The starting design is a nanobody that sits across a strand and the neighbouring helices of its target, an HS6-type ribosomal protein (S12/L30/L7a) from Thermoanaerobacteraceae. All structures and binding effects described here are computed; none is measured.

Target sequence: MRNDRFHSILGLAKKAGKLVSGSYSVEKYLKTRKVFLVVIAEDFSKRSSEKFIKLCEDKKVPYLVYSNKQDLGRAIGREIVGIIAITDEGFMKLLKEAAKGENYGGE

Starting nanobody: QLQLVESGGGLVQAGGSMRLSCAASGTIRLMLVGWHRQAPGKQRELVAKIIYGNTDYDDSVKGRFTISRDNTKNTVYLQMNSLKVEDTAVYYCAAIDGLDGFKEYWGQGTQVTVSS

Structure prediction before any mutation:
Amino acid sequence: MRNDRFHSILGLAKKAGKLVSGSYSVEKYLKTRKVFLVVIAEDFSKRSSEKFIKLCEDKKVPYLVYSNKQDLGRAIGREIVGIIAITDEGFMKLLKEAAKGENYGGE
Amino acid sequence: QLQLVESGGGLVQAGGSMRLSCAASGTIRLMLVGWHRQAPGKQRELVAKIIYGNTDYDDSVKGRFTISRDNTKNTVYLQMNSLKVEDTAVYYCAAIDGLDGFKEYWGQGTQVTVSS
Repeated sequence: MRNDRFHSILGLAKKAGKLVSGSYSVEKYLKTRKVFLVVIAEDFSKRSSEKFIKLCEDKKVPYLVYSNKQDLGRAIGREIVGIIAITDEGFMKLLKEAAKGENYGGE
Repeated sequence: QLQLVESGGGLVQAGGSMRLSCAASGTIRLMLVGWHRQAPGKQRELVAKIIYGNTDYDDSVKGRFTISRDNTKNTVYLQMNSLKVEDTAVYYCAAIDGLDGFKEYWGQGTQVTVSS
């Protein structure tokens, strides 16, 4: 599944120091740093999801509602993670491609 | 180019119900999809939007309208209940690709007329 590739890329981004996670850190980075992509878990709370979607739209930051809190957490060595900000353009491009489809998707 | 085609509009009595459909020519799974409406002589206004399971509604339609999507059919719906004459408008479907520069795609619109 594409989910395995997407989560593997997240793990690499974590190891490279190219993401922050959690509501506080992501909100701080959106306001003060260059963020290339925000990943929001599908089971993140409705209120929090709406807040961050609006913030991303206001700041013109690409975002995805994708995966779930348990899988996002596992991918970056945490238990539960509802939201991640990607701080590297290269990792953003890889994650975007993995989410939309894959280079090897049965073709 | 992604194409959006609205259907389901028509004439309905006040208090009635109607379901609009927005069929996309390709995947809209990761996009923000919204229904907008424009009444004669008025500006186009957002009515409802959905991205995956997150929905939001204009106050004038809350509790009466429900937006939903079927990703296997690349289709987004607007279920409109308890219709009022004030809901009369051309309804437009729009999709925004938040991953690709917030590129916008618009349908041609479908007329909804609510008679008293």

Numbering runs sequentially along each chain, without an antibody scheme. Leu30 of CDR1 and Leu99 of CDR3 meet over target Leu64 and Lys100. From CDR2, Ile51 rests on target Tyr63 and Val65, and Tyr52 on target Glu42 and Val65. Phe102 of CDR3 lies against target Glu57, Lys60 and Val61. Each variant is compared with its parent, the best design so far.

The first variant combines Y52V and D100E, and the modelled interface improves greatly. Valine gives up the tyrosine's hydrogen bond to target Glu42 but still touches that residue and Val65. In CDR3, the aspartate only grazes target Lys96 and Lys100, whereas glutamate, one methylene longer, forms salt bridges with both, while binder Asp97 loses its bridge to Lys100. The extra reach is a plausible cause, but the two mutations are not separated. Both pass into the new parent.

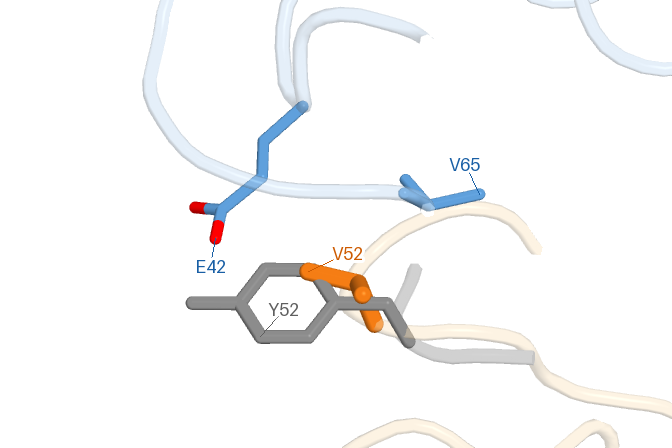
Y52V beside target Glu42 and Val65, with the old side chain gray, the new one orange and target residues blue. Here and below, any dashes link polar atoms that lie close in one sampled model; the text counts only contacts that most of the models share.

T27W together with I51F is predicted to impair binding severely. In the parent, binder Thr27 touches target Tyr104, and binder Ile51 fits among target Ile53, Tyr63 and Val65. With both enlarged, the nanobody cannot be placed reliably, so there are no new contacts to read. Crowding at either site is possible, and the pair is dropped.

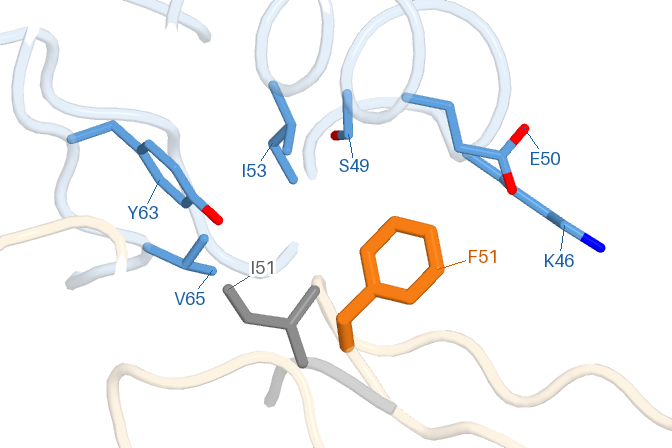
I51F amid target residues including Ile53, Tyr63 and Val65.

With F102Q, the modelled interface deteriorates sharply. The parent's ring spans target Glu57, Lys60, Val61 and Tyr63, and glutamine keeps only the first and last. Binder Arg29 also loses its hydrogen bond to the backbone of target Ala99. Despite its charged residues, the patch under the ring seems to prefer a broad nonpolar face, which can lie along the carbon stems of glutamate and lysine.

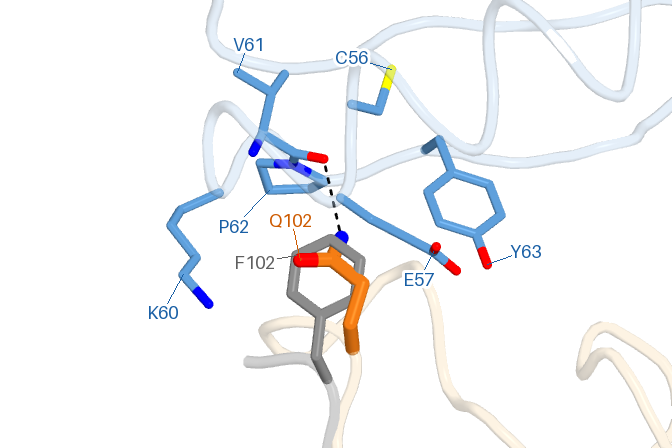
F102Q facing target Glu57, Lys60, Val61 and Tyr63.

Pairing V52L with L99F is predicted to impair binding strongly. The valine normally contacts target Glu42 and Val65, and the CDR3 leucine lies against target Leu64, Lys96 and Lys100. The variant has no dependable binding orientation. Both replacements stay hydrophobic, which points to size or shape, though neither can be blamed individually.

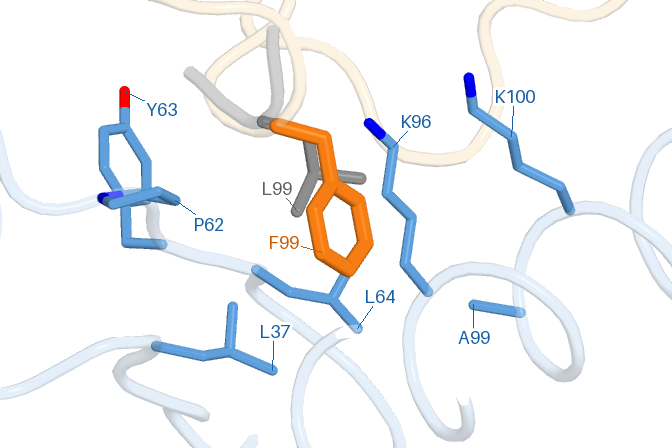
L99F near target Leu64, Lys96 and Lys100.

The single CDR1 mutation L32K is predicted to improve binding. Leucine makes only glancing contact with target Glu57 and Tyr63, while lysine forms a salt bridge with Glu57. The gain probably comes from giving an underused position the length and charge to reach a nearby carboxylate. Lys32 joins the parent.

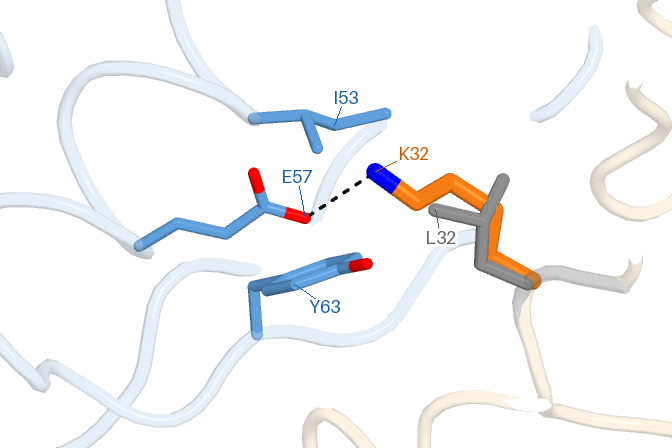
L32K alongside target Ile53, Glu57 and Tyr63.

R29K leaves the modelled interface about as good as before. Arginine donates a hydrogen bond to the backbone of target Ala99; lysine pairs instead with target Glu107, at the end of the chain. One polar interaction apparently pays for the other, and the parent keeps its arginine.

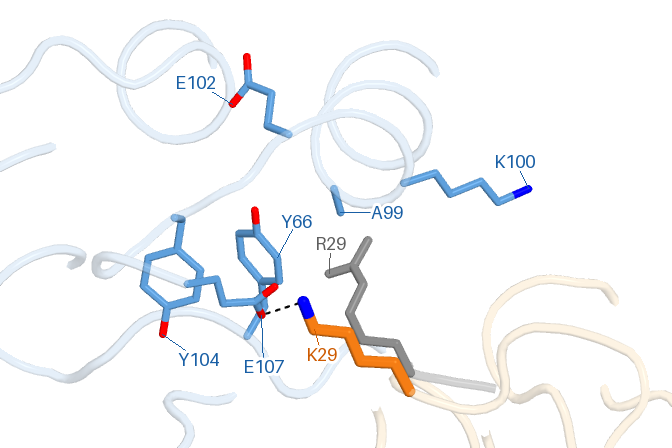
R29K with target Ala99, Tyr104 and Glu107.

G98P, in CDR3, improves the modelled interface. Glycine makes a main-chain hydrogen bond with the backbone of target Tyr63, and proline trades it for packing against the same residue. Two packing contacts disappear elsewhere, binder Ile51 with target Ile53 and binder Glu100 with target Lys100. The added nonpolar surface may outweigh these losses, and Pro98 is carried forward.

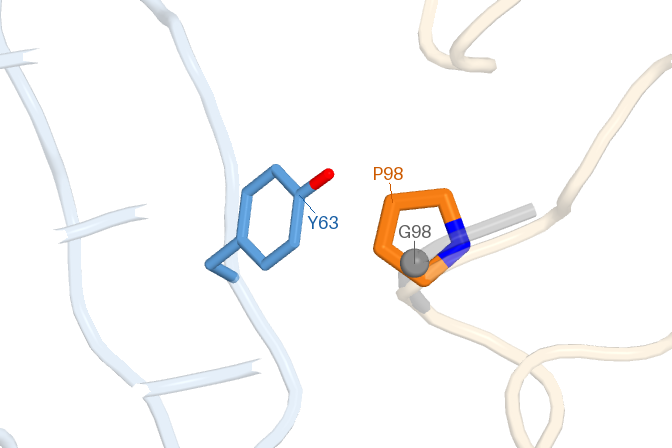
G98P next to target Tyr63.

When R29L and F102L come together, the modelled interface deteriorates. At binder position 29, leucine still touches target Asn103 but cannot make the arginine's hydrogen bonds to that residue and the Ala99 backbone. At binder position 102, leucine reaches target Glu57 and Lys60 but lets go of Val61, Pro62 and Tyr63. Either loss could be responsible, and a backbone hydrogen bond gained between binder Pro98 and target Tyr63 does not make up the difference.

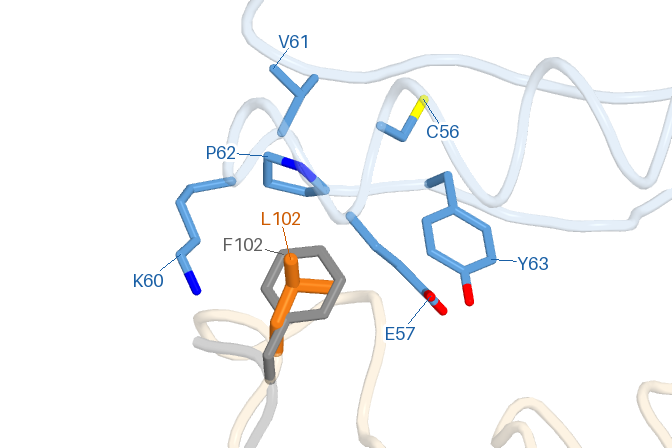
F102L against target Glu57 and the stretch from Lys60 to Tyr63.

L30K with D97G is predicted to impair binding severely. The parent's Leu30 nestles against target Leu64, Ala99 and Lys100, but the lysine ends up bridging to target Glu42 and touching Val65 and Tyr104, and the whole nanobody shifts. Binder Asp97 only brushes target Lys100, and glycine makes no lasting contact. Binder Lys49 and Pro98 find new partners, while binder Arg29, Val52 and Thr55 lose their holds on target Ala99, Glu42 and Lys46, respectively. A charge in a nonpolar site could drive the shift, as could a looser CDR3.

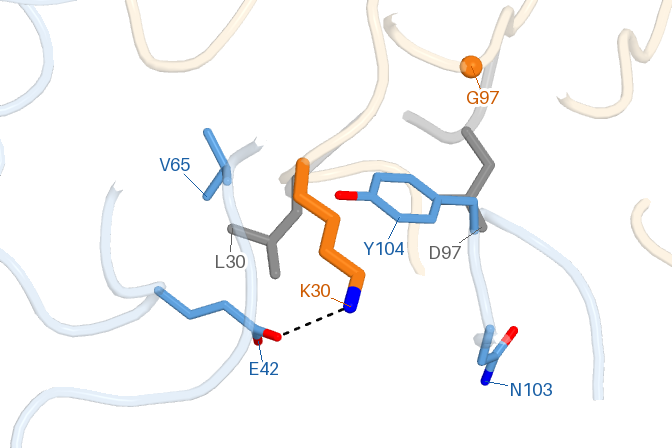
L30K and D97G, with the old binder laid onto the new pose, near target Glu42, Val65, Asn103 and Tyr104.

With I51W alone, the modelled interface deteriorates. Isoleucine sits on the target strand at Tyr63 and Val65, whereas tryptophan lies against the target helix at Glu50 and Ile53, and binder Asn54 picks up target Lys46. The indole is probably too large for the isoleucine's place.

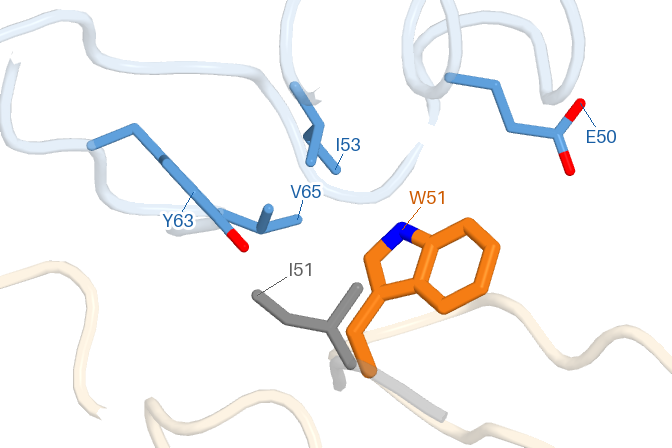
I51W among target Glu50, Ile53, Tyr63 and Val65.

R29S has little effect on predicted binding. Serine keeps a hydrogen bond to target Asn103 while losing the one to Ala99, and binder Leu30 and Glu100 gain some packing. A long, charged side chain seems dispensable here, but the parent stands.

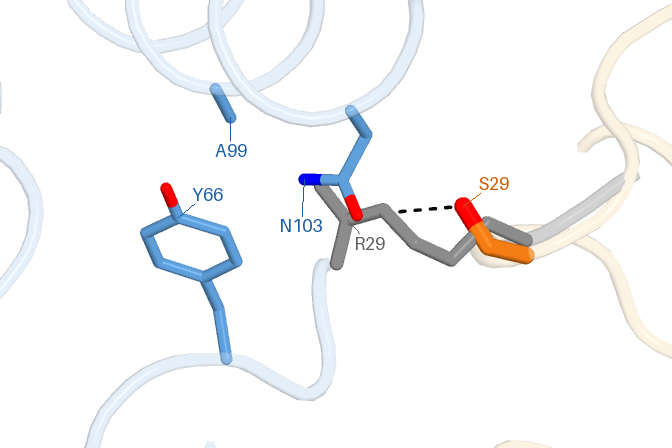
R29S beside target Tyr66, Ala99 and Asn103.

F102Y is predicted to be roughly neutral for binding. The ring retains its packing except against target Pro62, and the tyrosine adds hydrogen bonds to the backbone of target Cys56 and Val61. Those bonds may only repay the cost of taking a hydroxyl out of water. Phenylalanine stays.

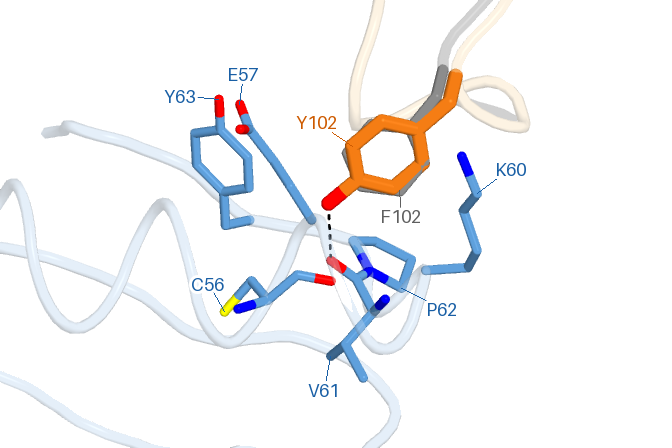
F102Y with target Cys56, Glu57, Lys60, Val61 and Tyr63.

L99W makes the modelled interface deteriorate markedly. Tryptophan keeps the leucine's contacts with target Leu64, Lys96 and Lys100 and adds Leu37, while binder Arg29 loses its bond to target Ala99. The contacts alone do not explain so large a drop; the bulky ring may strain the fit.

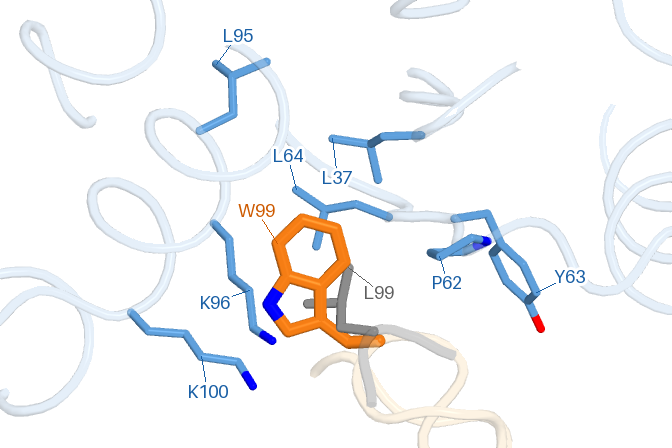
L99W surrounded by target Leu37, Leu64, Lys96 and Lys100.

After L30Y, predicted binding is essentially unchanged. Tyrosine still covers target Leu64 and Lys100, though no longer Ala99, so the site appears to accept an aromatic ring as well as leucine. The mutation is not kept.

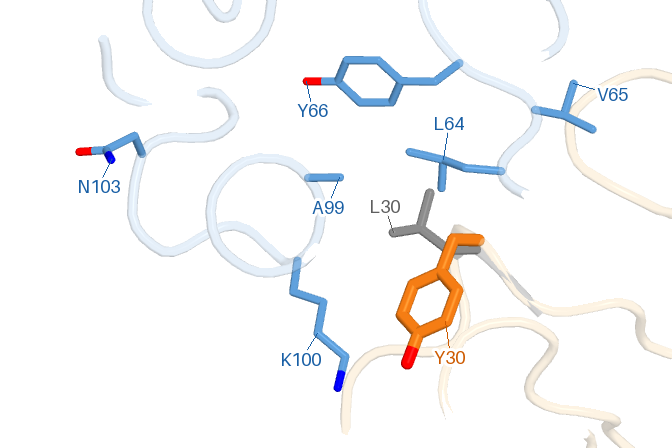
L30Y near target Leu64, Ala99 and Lys100.

The modelled interface holds steady with P98M. Methionine leans on target Tyr63 as proline does, suggesting that the advantage over glycine owes more to having a side chain there than to proline's rigidity. The parent retains proline.

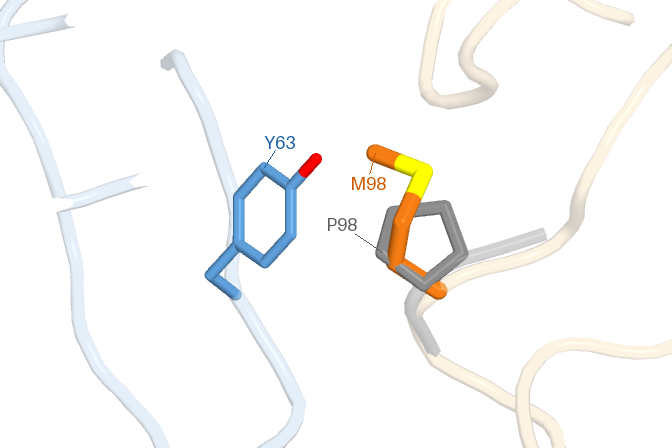
P98M beside target Tyr63.

F102S is predicted to impair binding. Where the ring covers target Glu57 and Lys60 through Tyr63, serine scarcely reaches Glu57 and Tyr63. Lost packing is the likely cause, consistent with tyrosine being the only replacement here that matches phenylalanine.

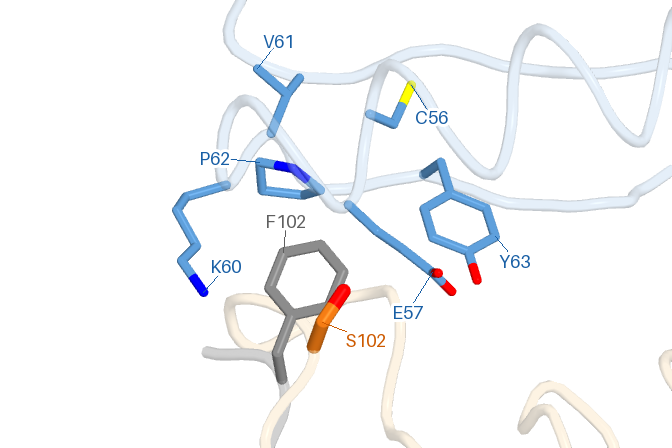
F102S opposite target Glu57, Lys60, Val61, Pro62 and Tyr63.

With K32N and N54T, the modelled interface deteriorates. Binder Asn32 hydrogen bonds to target Glu57 and Tyr63 in place of the lysine's salt bridge, and binder Lys49 now pairs with that glutamate. Binder position 54 stays at the fringe, near target Ser49, with either residue. Losing the Lys32 bridge is the likelier cause, although the two mutations are not tested apart.

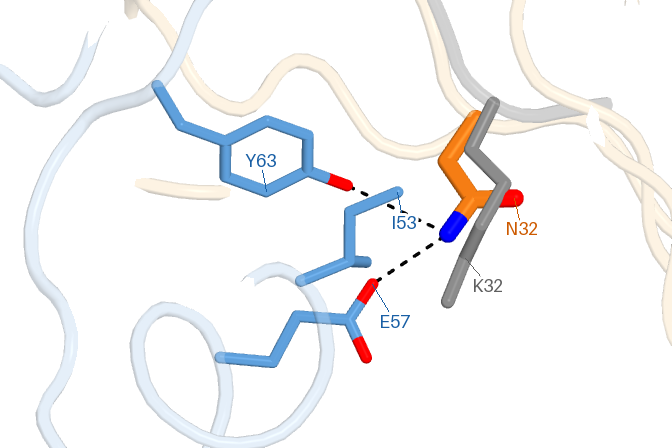
K32N with target Ile53, Glu57 and Tyr63.

The best design carries Y52V, D100E, L32K and G98P. Its interface is modelled with confidence, and it is predicted to bind far better than the start.

Final nanobody: QLQLVESGGGLVQAGGSMRLSCAASGTIRLMKVGWHRQAPGKQRELVAKIIVGNTDYDDSVKGRFTISRDNTKNTVYLQMNSLKVEDTAVYYCAAIDPLEGFKEYWGQGTQVTVSS

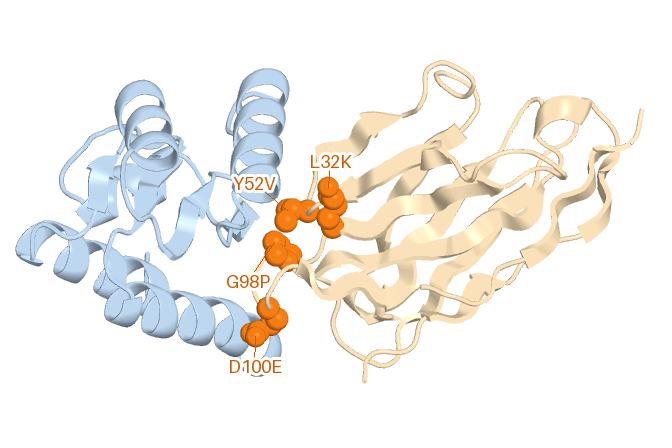
The final complex, with the target pale blue, the binder pale orange and side chains that differ from the start as orange spheres.

The predictions favor a binder that covers the target's Tyr63 to Val65 strand with well-fitted nonpolar side chains: isoleucine at binder position 51, leucine at 99, leucine or tyrosine at 30, proline or methionine at 98, and phenylalanine or tyrosine at 102. Around this core they favor long, complementary charges, with binder Lys32 facing target Glu57 and binder Glu100 facing target Lys96 and Lys100, although Glu100 shares its credit with binder Val52. Binder position 29 accepts several polar residues. The predictions argue against bulky aromatics at 51 or 99, against removing the ring at 102 and, less certainly, against placing a charge at 30 or losing the one at 32.